Target, an HPr family phosphocarrier protein from Lentisphaerota: MASKTVTIQNPHGIHVRPAMLIVKATQGYSGTITVCRPGETEINLNSALALMALALRLGDTVTVCVNGPDEKQKCNEISELIASKFDFPDT

Starting nanobody (VHH): QVQLQESGGGLVQAGGSLRLSCAASGRTFTFYNMGWFRQAPGKEREFVATINLSGSSTYYTDSVKGRFTISRDNAKNTVYLQMNSLKPDDTAVYYCAALVAGGDLSRSVEDAVYWGQGTQVTVSS

A model of the two together, with the target as the first chain:
Amino acid sequence: MASKTVTIQNPHGIHVRPAMLIVKATQGYSGTITVCRPGETEINLNSALALMALALRLGDTVTVCVNGPDEKQKCNEISELIASKFDFPDT
Amino acid sequence: QVQLQESGGGLVQAGGSLRLSCAASGRTFTFYNMGWFRQAPGKEREFVATINLSGSSTYYTDSVKGRFTISRDNAKNTVYLQMNSLKPDDTAVYYCAALVAGGDLSRSVEDAVYWGQGTQVTVSS
Repeated sequence: MASKTVTIQNPHGIHVRPAMLIVKATQGYSGTITVCRPGETEINLNSALALMALALRLGDTVTVCVNGPDEKQKCNEISELIASKFDFPDT
Repeated sequence: QVQLQESGGGLVQAGGSLRLSCAASGRTFTFYNMGWFRQAPGKEREFVATINLSGSSTYYTDSVKGRFTISRDNAKNTVYLQMNSLKPDDTAVYYCAALVAGGDLSRSVEDAVYWGQGTQVTVSS
């Protein structure tokens, strides 16, 4: 099992569009990926709605846990993505 | 954070060639598939080419197959688009994008996490 705690850097937090990208990054992984706020119950990172329900805002912290193949690398990938400043073009 | 900087755009005659470069800085470049997209005036941004993490798999939109080649150099944190046999219809602003690497090789604007500022390519007849 690998875990990492990160701080949300996206100015608008984890709204629907970042949430969908984060969940997409978990697709095809055969292990388990979960997230939680400090001291709170973990949620499985396979649902954008569940991730959005955490209401993560700029400056909030979250812990990512990965259990499975290449879990350290996968944990780093997901943790970096969650802490990204997402860059969406004007459309 | 990944910051992306395109270069190599310009004016070229039809039938000519250009090589675009996209330098990535910041966080680990190798976490992402990379792609080139383009946007002509009055049109939506469209997919051109994408390359997976290792560079072993590529996809191209039909209109550029056989003319454009995407490649990446992970040691230099750089992705390239070699554009040969350019046509006036290739005129656009070309954008580099860092794409989520889950599942199949991404070909959608919706899969981009980071974008470059764009570089203008103009092909005259």

The site comprised a helical surface of the target, where L21, A25 and L81 lay among charged residues such as K24, E77 and E80, and the adjoining loop from S84 to P89. Residues are numbered sequentially along each chain, without an antibody numbering scheme. All structures and binding effects described here were computed, not measured.

In the starting nanobody, CDR1 residues R27 and F31 rested on the helix bearing target E80. In CDR3, V100 lay against target L21, K24 and A25, and D111 formed a salt bridge with K24. Binder V113 packed on target L81 and F86 and made a backbone hydrogen bond with D87, while Y114 hydrogen-bonded to S84. Framework residues Q1 and W115 also met the target loop.

## Candidate 1

V100F+A112L, both in CDR3, gave a large predicted loss against the starting design. No reliable binding pose was found. V100 had fitted against target L21, K24 and A25, and A112 had grazed L21 and F88. Both replacements were bulkier and may have crowded this surface, although their effects could not be separated.

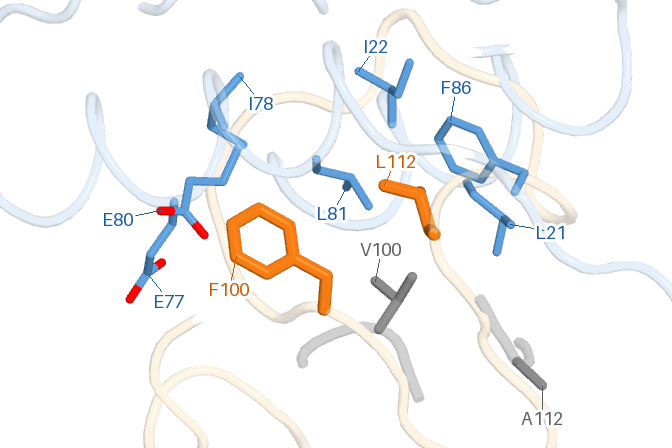
V100F+A112L overlaid on the earlier pose near target L21, L81 and F86, with old side chains gray, new ones orange and target residues blue. Throughout, dashed lines are the polar contacts of just the one model drawn; some don't hold up in repeat predictions, and the text doesn't count them.

## Candidate 2

T30S+L53S+A101S produced a predicted gain and became the best design so far. Positions 30 (CDR1) and 53 (CDR2) had no stable target contact before or after, while S101 in CDR3 came into light contact with target K24 and A25. Binder Q1 gained a backbone hydrogen bond to target E80, and Y114 packed on S84. Binder F31 left target N76 and E80, and W115 lost its hydrogen bond to D87. The serines may have acted indirectly through loop conformation, but none could be credited individually.

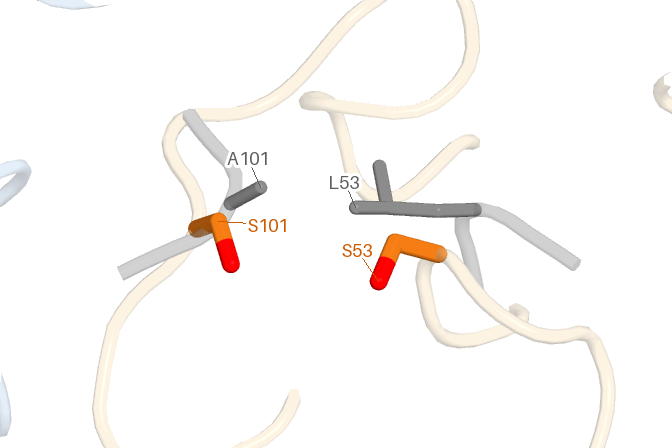
A101S and L53S, with no target residue near enough to be drawn.

## Candidate 3

F31L+G102P+S106Y led to a large predicted loss relative to candidate 2, with no dependable pose. F31 had packed on target E77, while CDR3 residues G102 and S106 had only brushed K24, with G102 also near Q27. Removal of the aromatic ring, the rigidity of proline or the bulk of tyrosine could each have contributed.

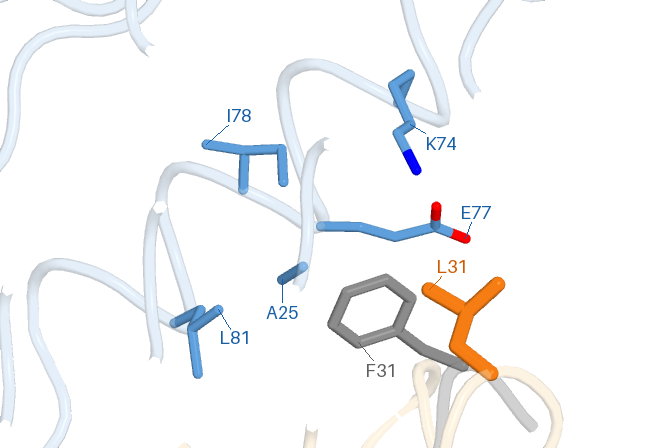
F31L with target A25, K74, E77, I78 and L81.

## Candidate 4

Y32L+V113W resulted in a predicted loss. In CDR1, L32 gave up the tyrosine's marginal contact with target L81. W113 kept the valine's packing on target L81 and F86 and its backbone bond with D87, and additionally reached S84. Binder Y114, however, moved from target S84 to D87, and Q1 and T28 lost hydrogen bonds to E80. The larger ring may have displaced its neighbors, though Y32L could also have been responsible.

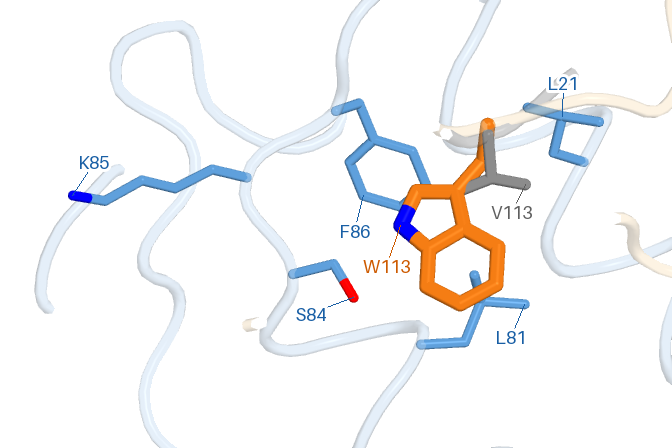
V113W with target L21, L81, S84, K85 and F86.

## Candidate 5

A predicted loss also followed F31A+G102T, for which no pose could be assigned with confidence. Alanine removed the ring that had lain on target E77, and threonine put a branched side chain where glycine had skimmed K24 and Q27. The same two positions had changed in candidate 3, suggesting that at least one depended on its original residue.

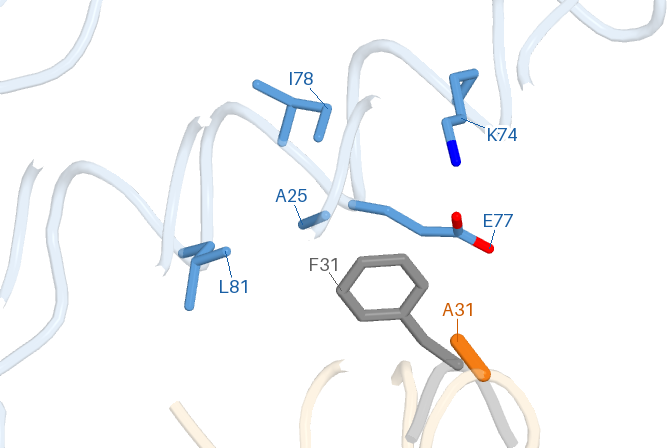
F31A with target A25, K74, E77, I78 and L81.

## Candidate 6

D104G left predicted binding essentially unchanged and was not carried forward. Neither residue at this CDR3 position made lasting contact with the target, consistent with the aspartate's charge contributing little to the interface.

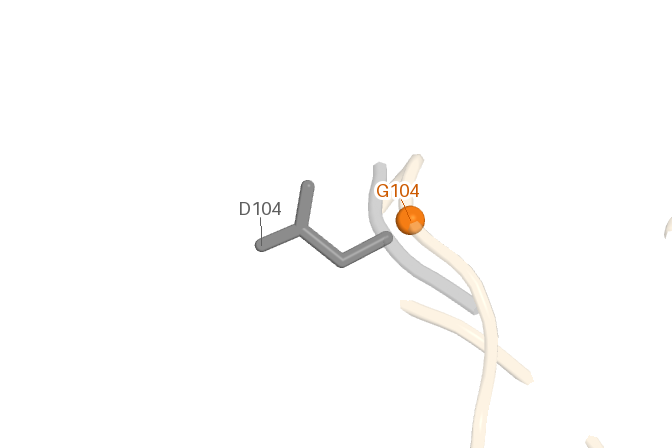
D104G, with no target residue within drawing distance.

## Candidate 7

S106A+Y114P, both in CDR3, brought a predicted loss. A106 lacked the serine's faint contact with target K24, and P114 merely grazed K85 where tyrosine had packed on S84. Hydrogen bonds from binder V113 to target D87 and from Q1 to K85 disappeared, and W115 exchanged packing on D87 for F88. Proline lacks an amide hydrogen and restricts the backbone, so it plausibly disturbed the pairing with the target loop, although it was not tested alone.

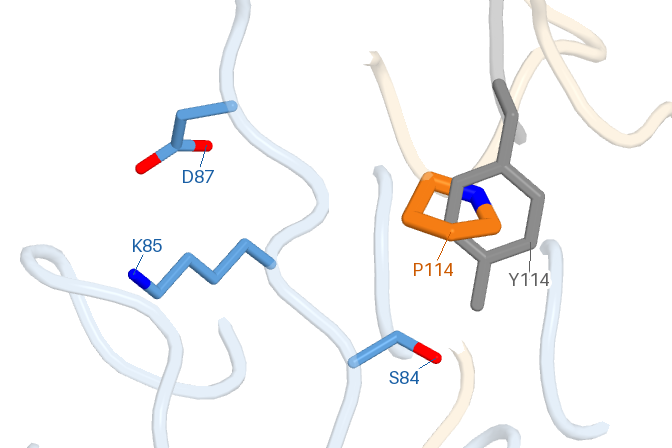
Y114P with target S84, K85 and D87.

## Candidate 8

A112G alone caused a large predicted loss, leaving no credible pose. This CDR3 alanine had made only slight contact with target L21, D87 and F88, too little to explain the size of the effect. Glycine may have loosened the backbone next to V113, or the methyl group may have filled a small but important space.

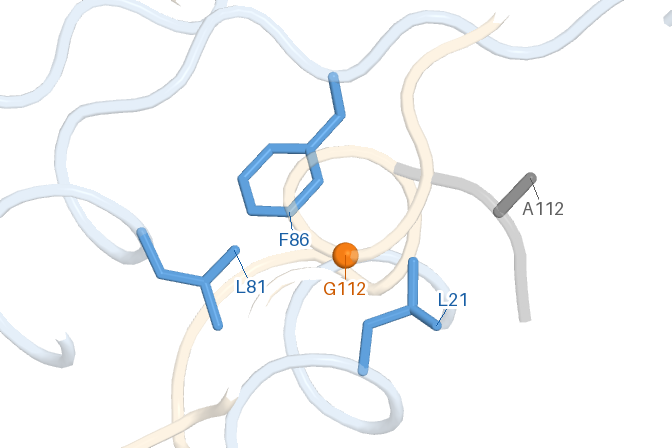
A112G overlaid on the earlier pose near target L21, L81 and F86.

## Candidate 9

For S101G+Y114W, the result was a predicted loss. G101 stayed marginally in touch with target K24 but no longer with A25. W114 preserved packing on target S84 and added a hydrogen bond to the K85 backbone, while binder Q1 lost its bond to E80. The new hydrogen bond apparently did not offset the cost of the larger ring, the more flexible glycine or both.

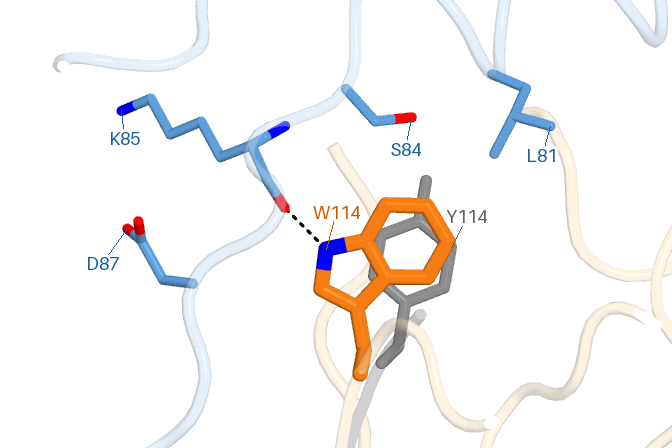
Y114W with target L81, S84, K85 and D87.

## Candidate 10

Y114F yielded a predicted gain and replaced candidate 2 as the best design so far. Phenylalanine packed on target S84 as tyrosine had, and neighboring binder V113 gained packing on L21. The tyrosine hydroxyl was therefore dispensable, and its removal may have let this end of CDR3 settle more closely onto the hydrophobic surface.

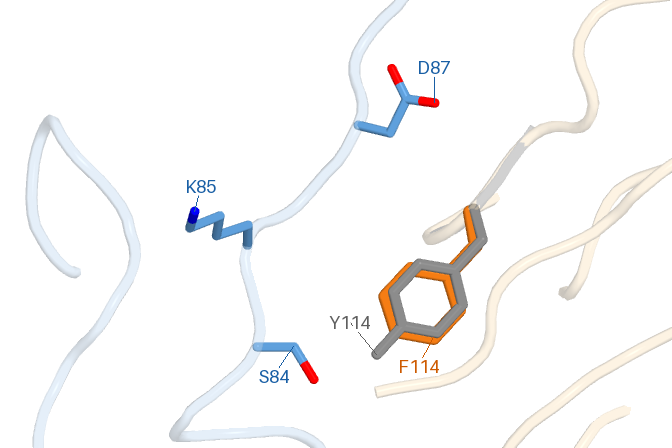
Y114F with target S84, K85 and D87.

## Candidate 11

V100L+S101D+V113K incurred a large predicted loss against candidate 10, and no convincing pose emerged. V100 had packed on target L21, K24 and A25, V113 had packed on L21 and F86, and S101 had lightly touched K24. Lysine among those hydrophobic residues probably carried a desolvation cost, but the reshaped side chain at 100 and the new charge at 101 could also have mattered.

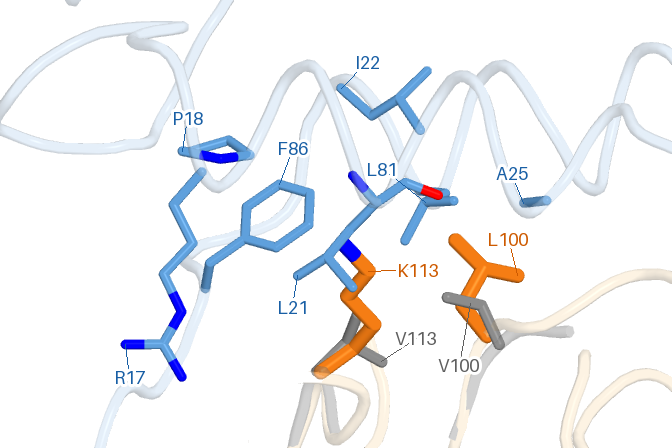
V113K and V100L overlaid on the earlier pose near target L21, A25, L81 and F86.

## Candidate 12

D111L in CDR3 registered a predicted loss. Leucine packed on target K24 but could not replace the aspartate's salt bridge. In CDR1, T28 also lost packing on target E77, and F31 on A25. This single substitution suggested that pairing the lysine's charge was worth more than nonpolar contact with it.

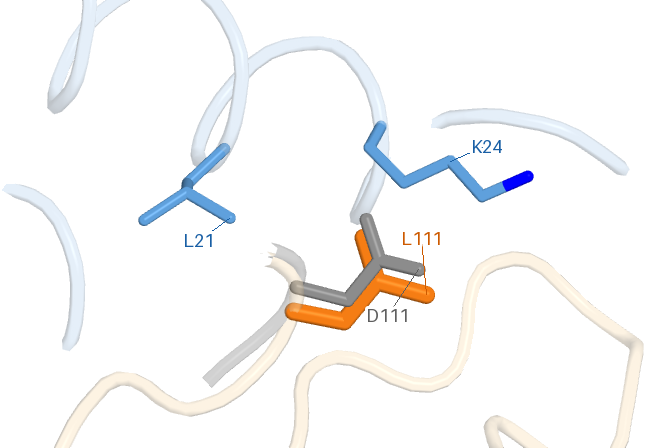
D111L with target L21 and K24.

## Candidate 13

With F31Y, the outcome was a predicted loss. The ring remained on target E77 but traded A25 for E80, while binder T28 lost packing on E77 and V113 on L21. The added hydroxyl may have been poorly accommodated near the nonpolar A25, shifting the ring and the contacts around it.

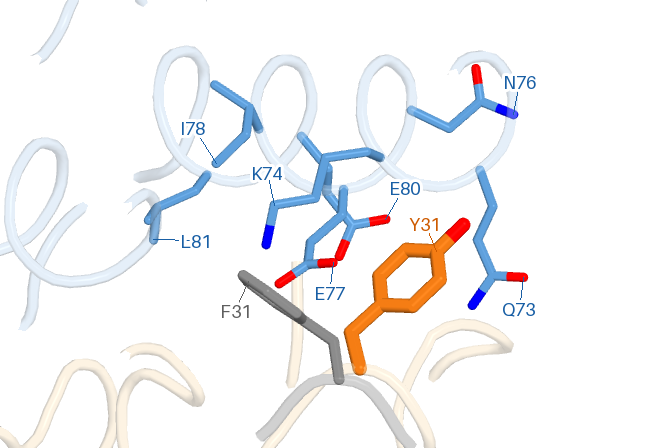
F31Y with nearby target residues including N76, E77, E80 and L81.

## Candidate 14

T28Y+V109E delivered a predicted gain, making this the best design so far. In CDR1, T28 had packed on target E77 and E80 and hydrogen-bonded to E80. Y28 gave up that bond but extended the packing to N76. Binder Y32 gained packing on target L81, while W115 lost it on D87 and P89. In CDR3, E109 remained at the fringe of target R17, as valine had been, without forming a salt bridge. Broader coverage of the helix or long-range attraction to the arginine could have helped, but neither substitution was isolated.

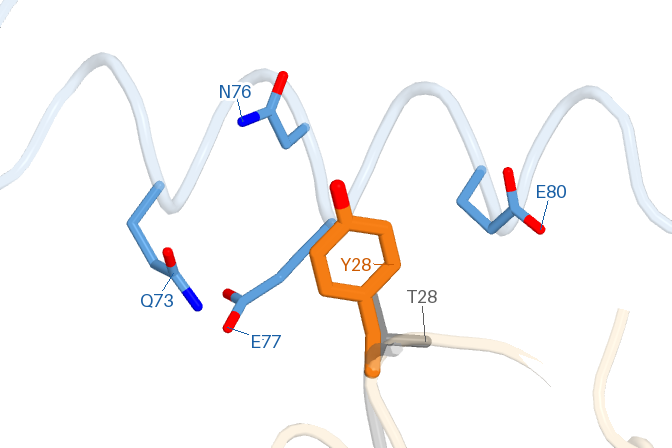
T28Y with target Q73, N76, E77 and E80.

## Candidate 15

F114L produced a large predicted loss relative to candidate 14. Leucine packed on target F88 instead of S84. Although binder A112 gained a backbone hydrogen bond to target R17, Q1 lost its bond to K85, Y32 came off L81 and V113 came off L21. Hydrophobicity alone thus seemed insufficient at 114, where a flat phenyl ring may have helped position the wider interface.

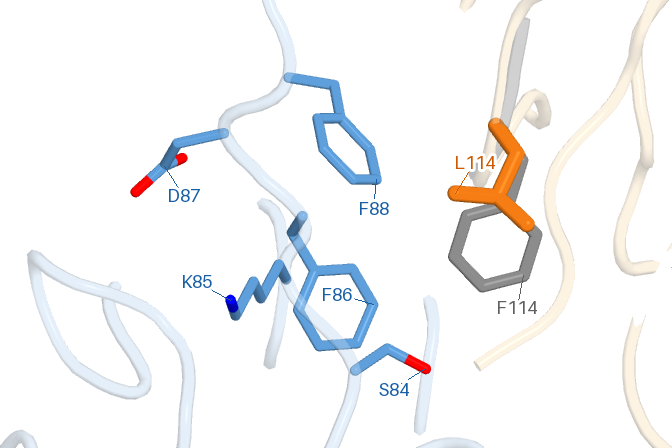
F114L with the target loop from S84 to F88.

## Candidate 16

Y28T+V100P came out as a predicted loss. The restored threonine hydrogen-bonded to target E80 but lacked the tyrosine's packing along the helix, whereas P100 retained the valine's contacts with L21, K24 and A25. Binder F31 gained packing on target N76 and E80, and Y32 exchanged packing on L81 for a hydrogen bond to E80. Binder Q1 lost its bond to E80, and D111 its packing on K24. The result was consistent with a benefit from Y28, although proline's backbone constraint could also have accounted for it.

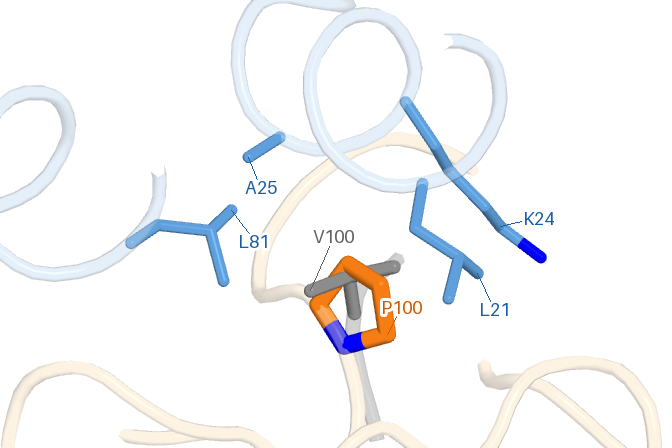
V100P with target L21, K24, A25 and L81.

## Candidate 17

V100I+G102R+F114Y gave a large predicted loss. I100 kept the valine's contacts and added target L81, but R102 placed a positive charge close to K24, which glycine had only skimmed. Y114 hydrogen-bonded to target S84 in place of packing on it. CDR1 also shifted: F31 and Y32 gained contacts with target E80, while Y28 left N76 and E77 and Y32 left L81. Charge repulsion and reversal of the favorable Y114F were both plausible causes, and the effect of isoleucine remained unresolved.

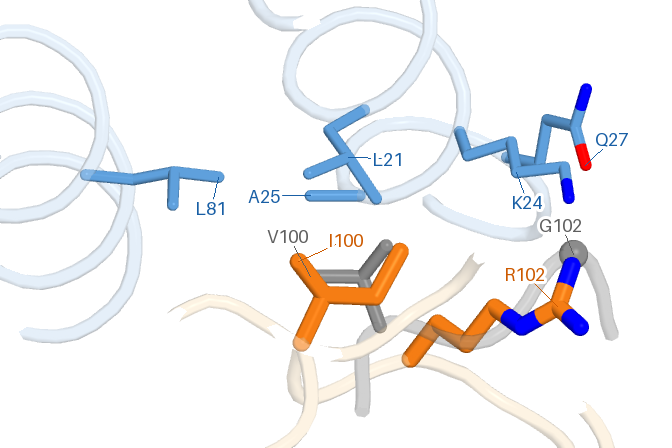
V100I and G102R with target L21, K24, A25, Q27 and L81.

## Final design and target preferences

Candidate 14 was the best design overall. It carried T28Y+T30S+L53S+A101S+V109E+Y114F and showed a large predicted gain over the starting nanobody, with a confidently modelled interface.

Final sequence: QVQLQESGGGLVQAGGSLRLSCAASGRYFSFYNMGWFRQAPGKEREFVATINSSGSSTYYTDSVKGRFTISRDNAKNTVYLQMNSLKPDDTAVYYCAALVSGGDLSRSEEDAVFWGQGTQVTVSS

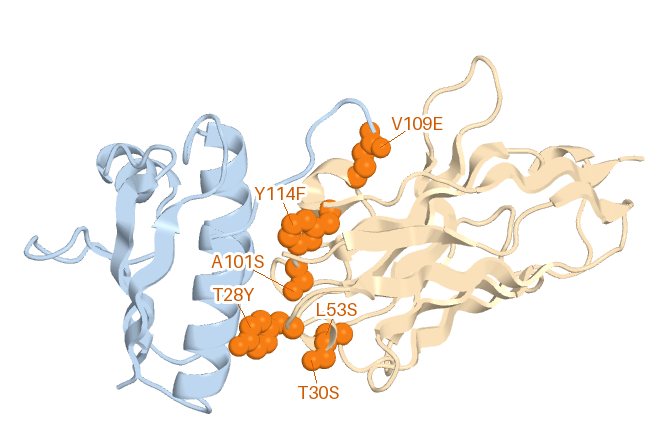
The final complex, with the target pale blue, the binder pale orange and side chains that differ from the start as orange spheres.

The predictions favored compact nonpolar side chains on the target's hydrophobic patch, with binder V100 on L21 and A25, V113 on L21 and F86, and alanine beside them at 112. Along the target helix from N76 to L81, they favored the aromatic residues Y28, F31 and Y32. Target K24 was best met by an acidic partner, binder D111. At the target loop, the preferred arrangement placed a phenyl ring at 114 against S84, with backbone hydrogen bonds from binder V113 and W115 to D87 and a bond from Q1 to the K85 backbone.

Single substitutions argued against glycine at 112, leucine at 111 or 114, and a ring hydroxyl at 31 or 114. Combined substitutions argued less conclusively against replacing V100 or G102, adding bulk or charge at 113, placing proline at 114, or bringing a positive charge near target K24. Extra contacts did not reliably improve predicted binding when they came at the expense of existing ones.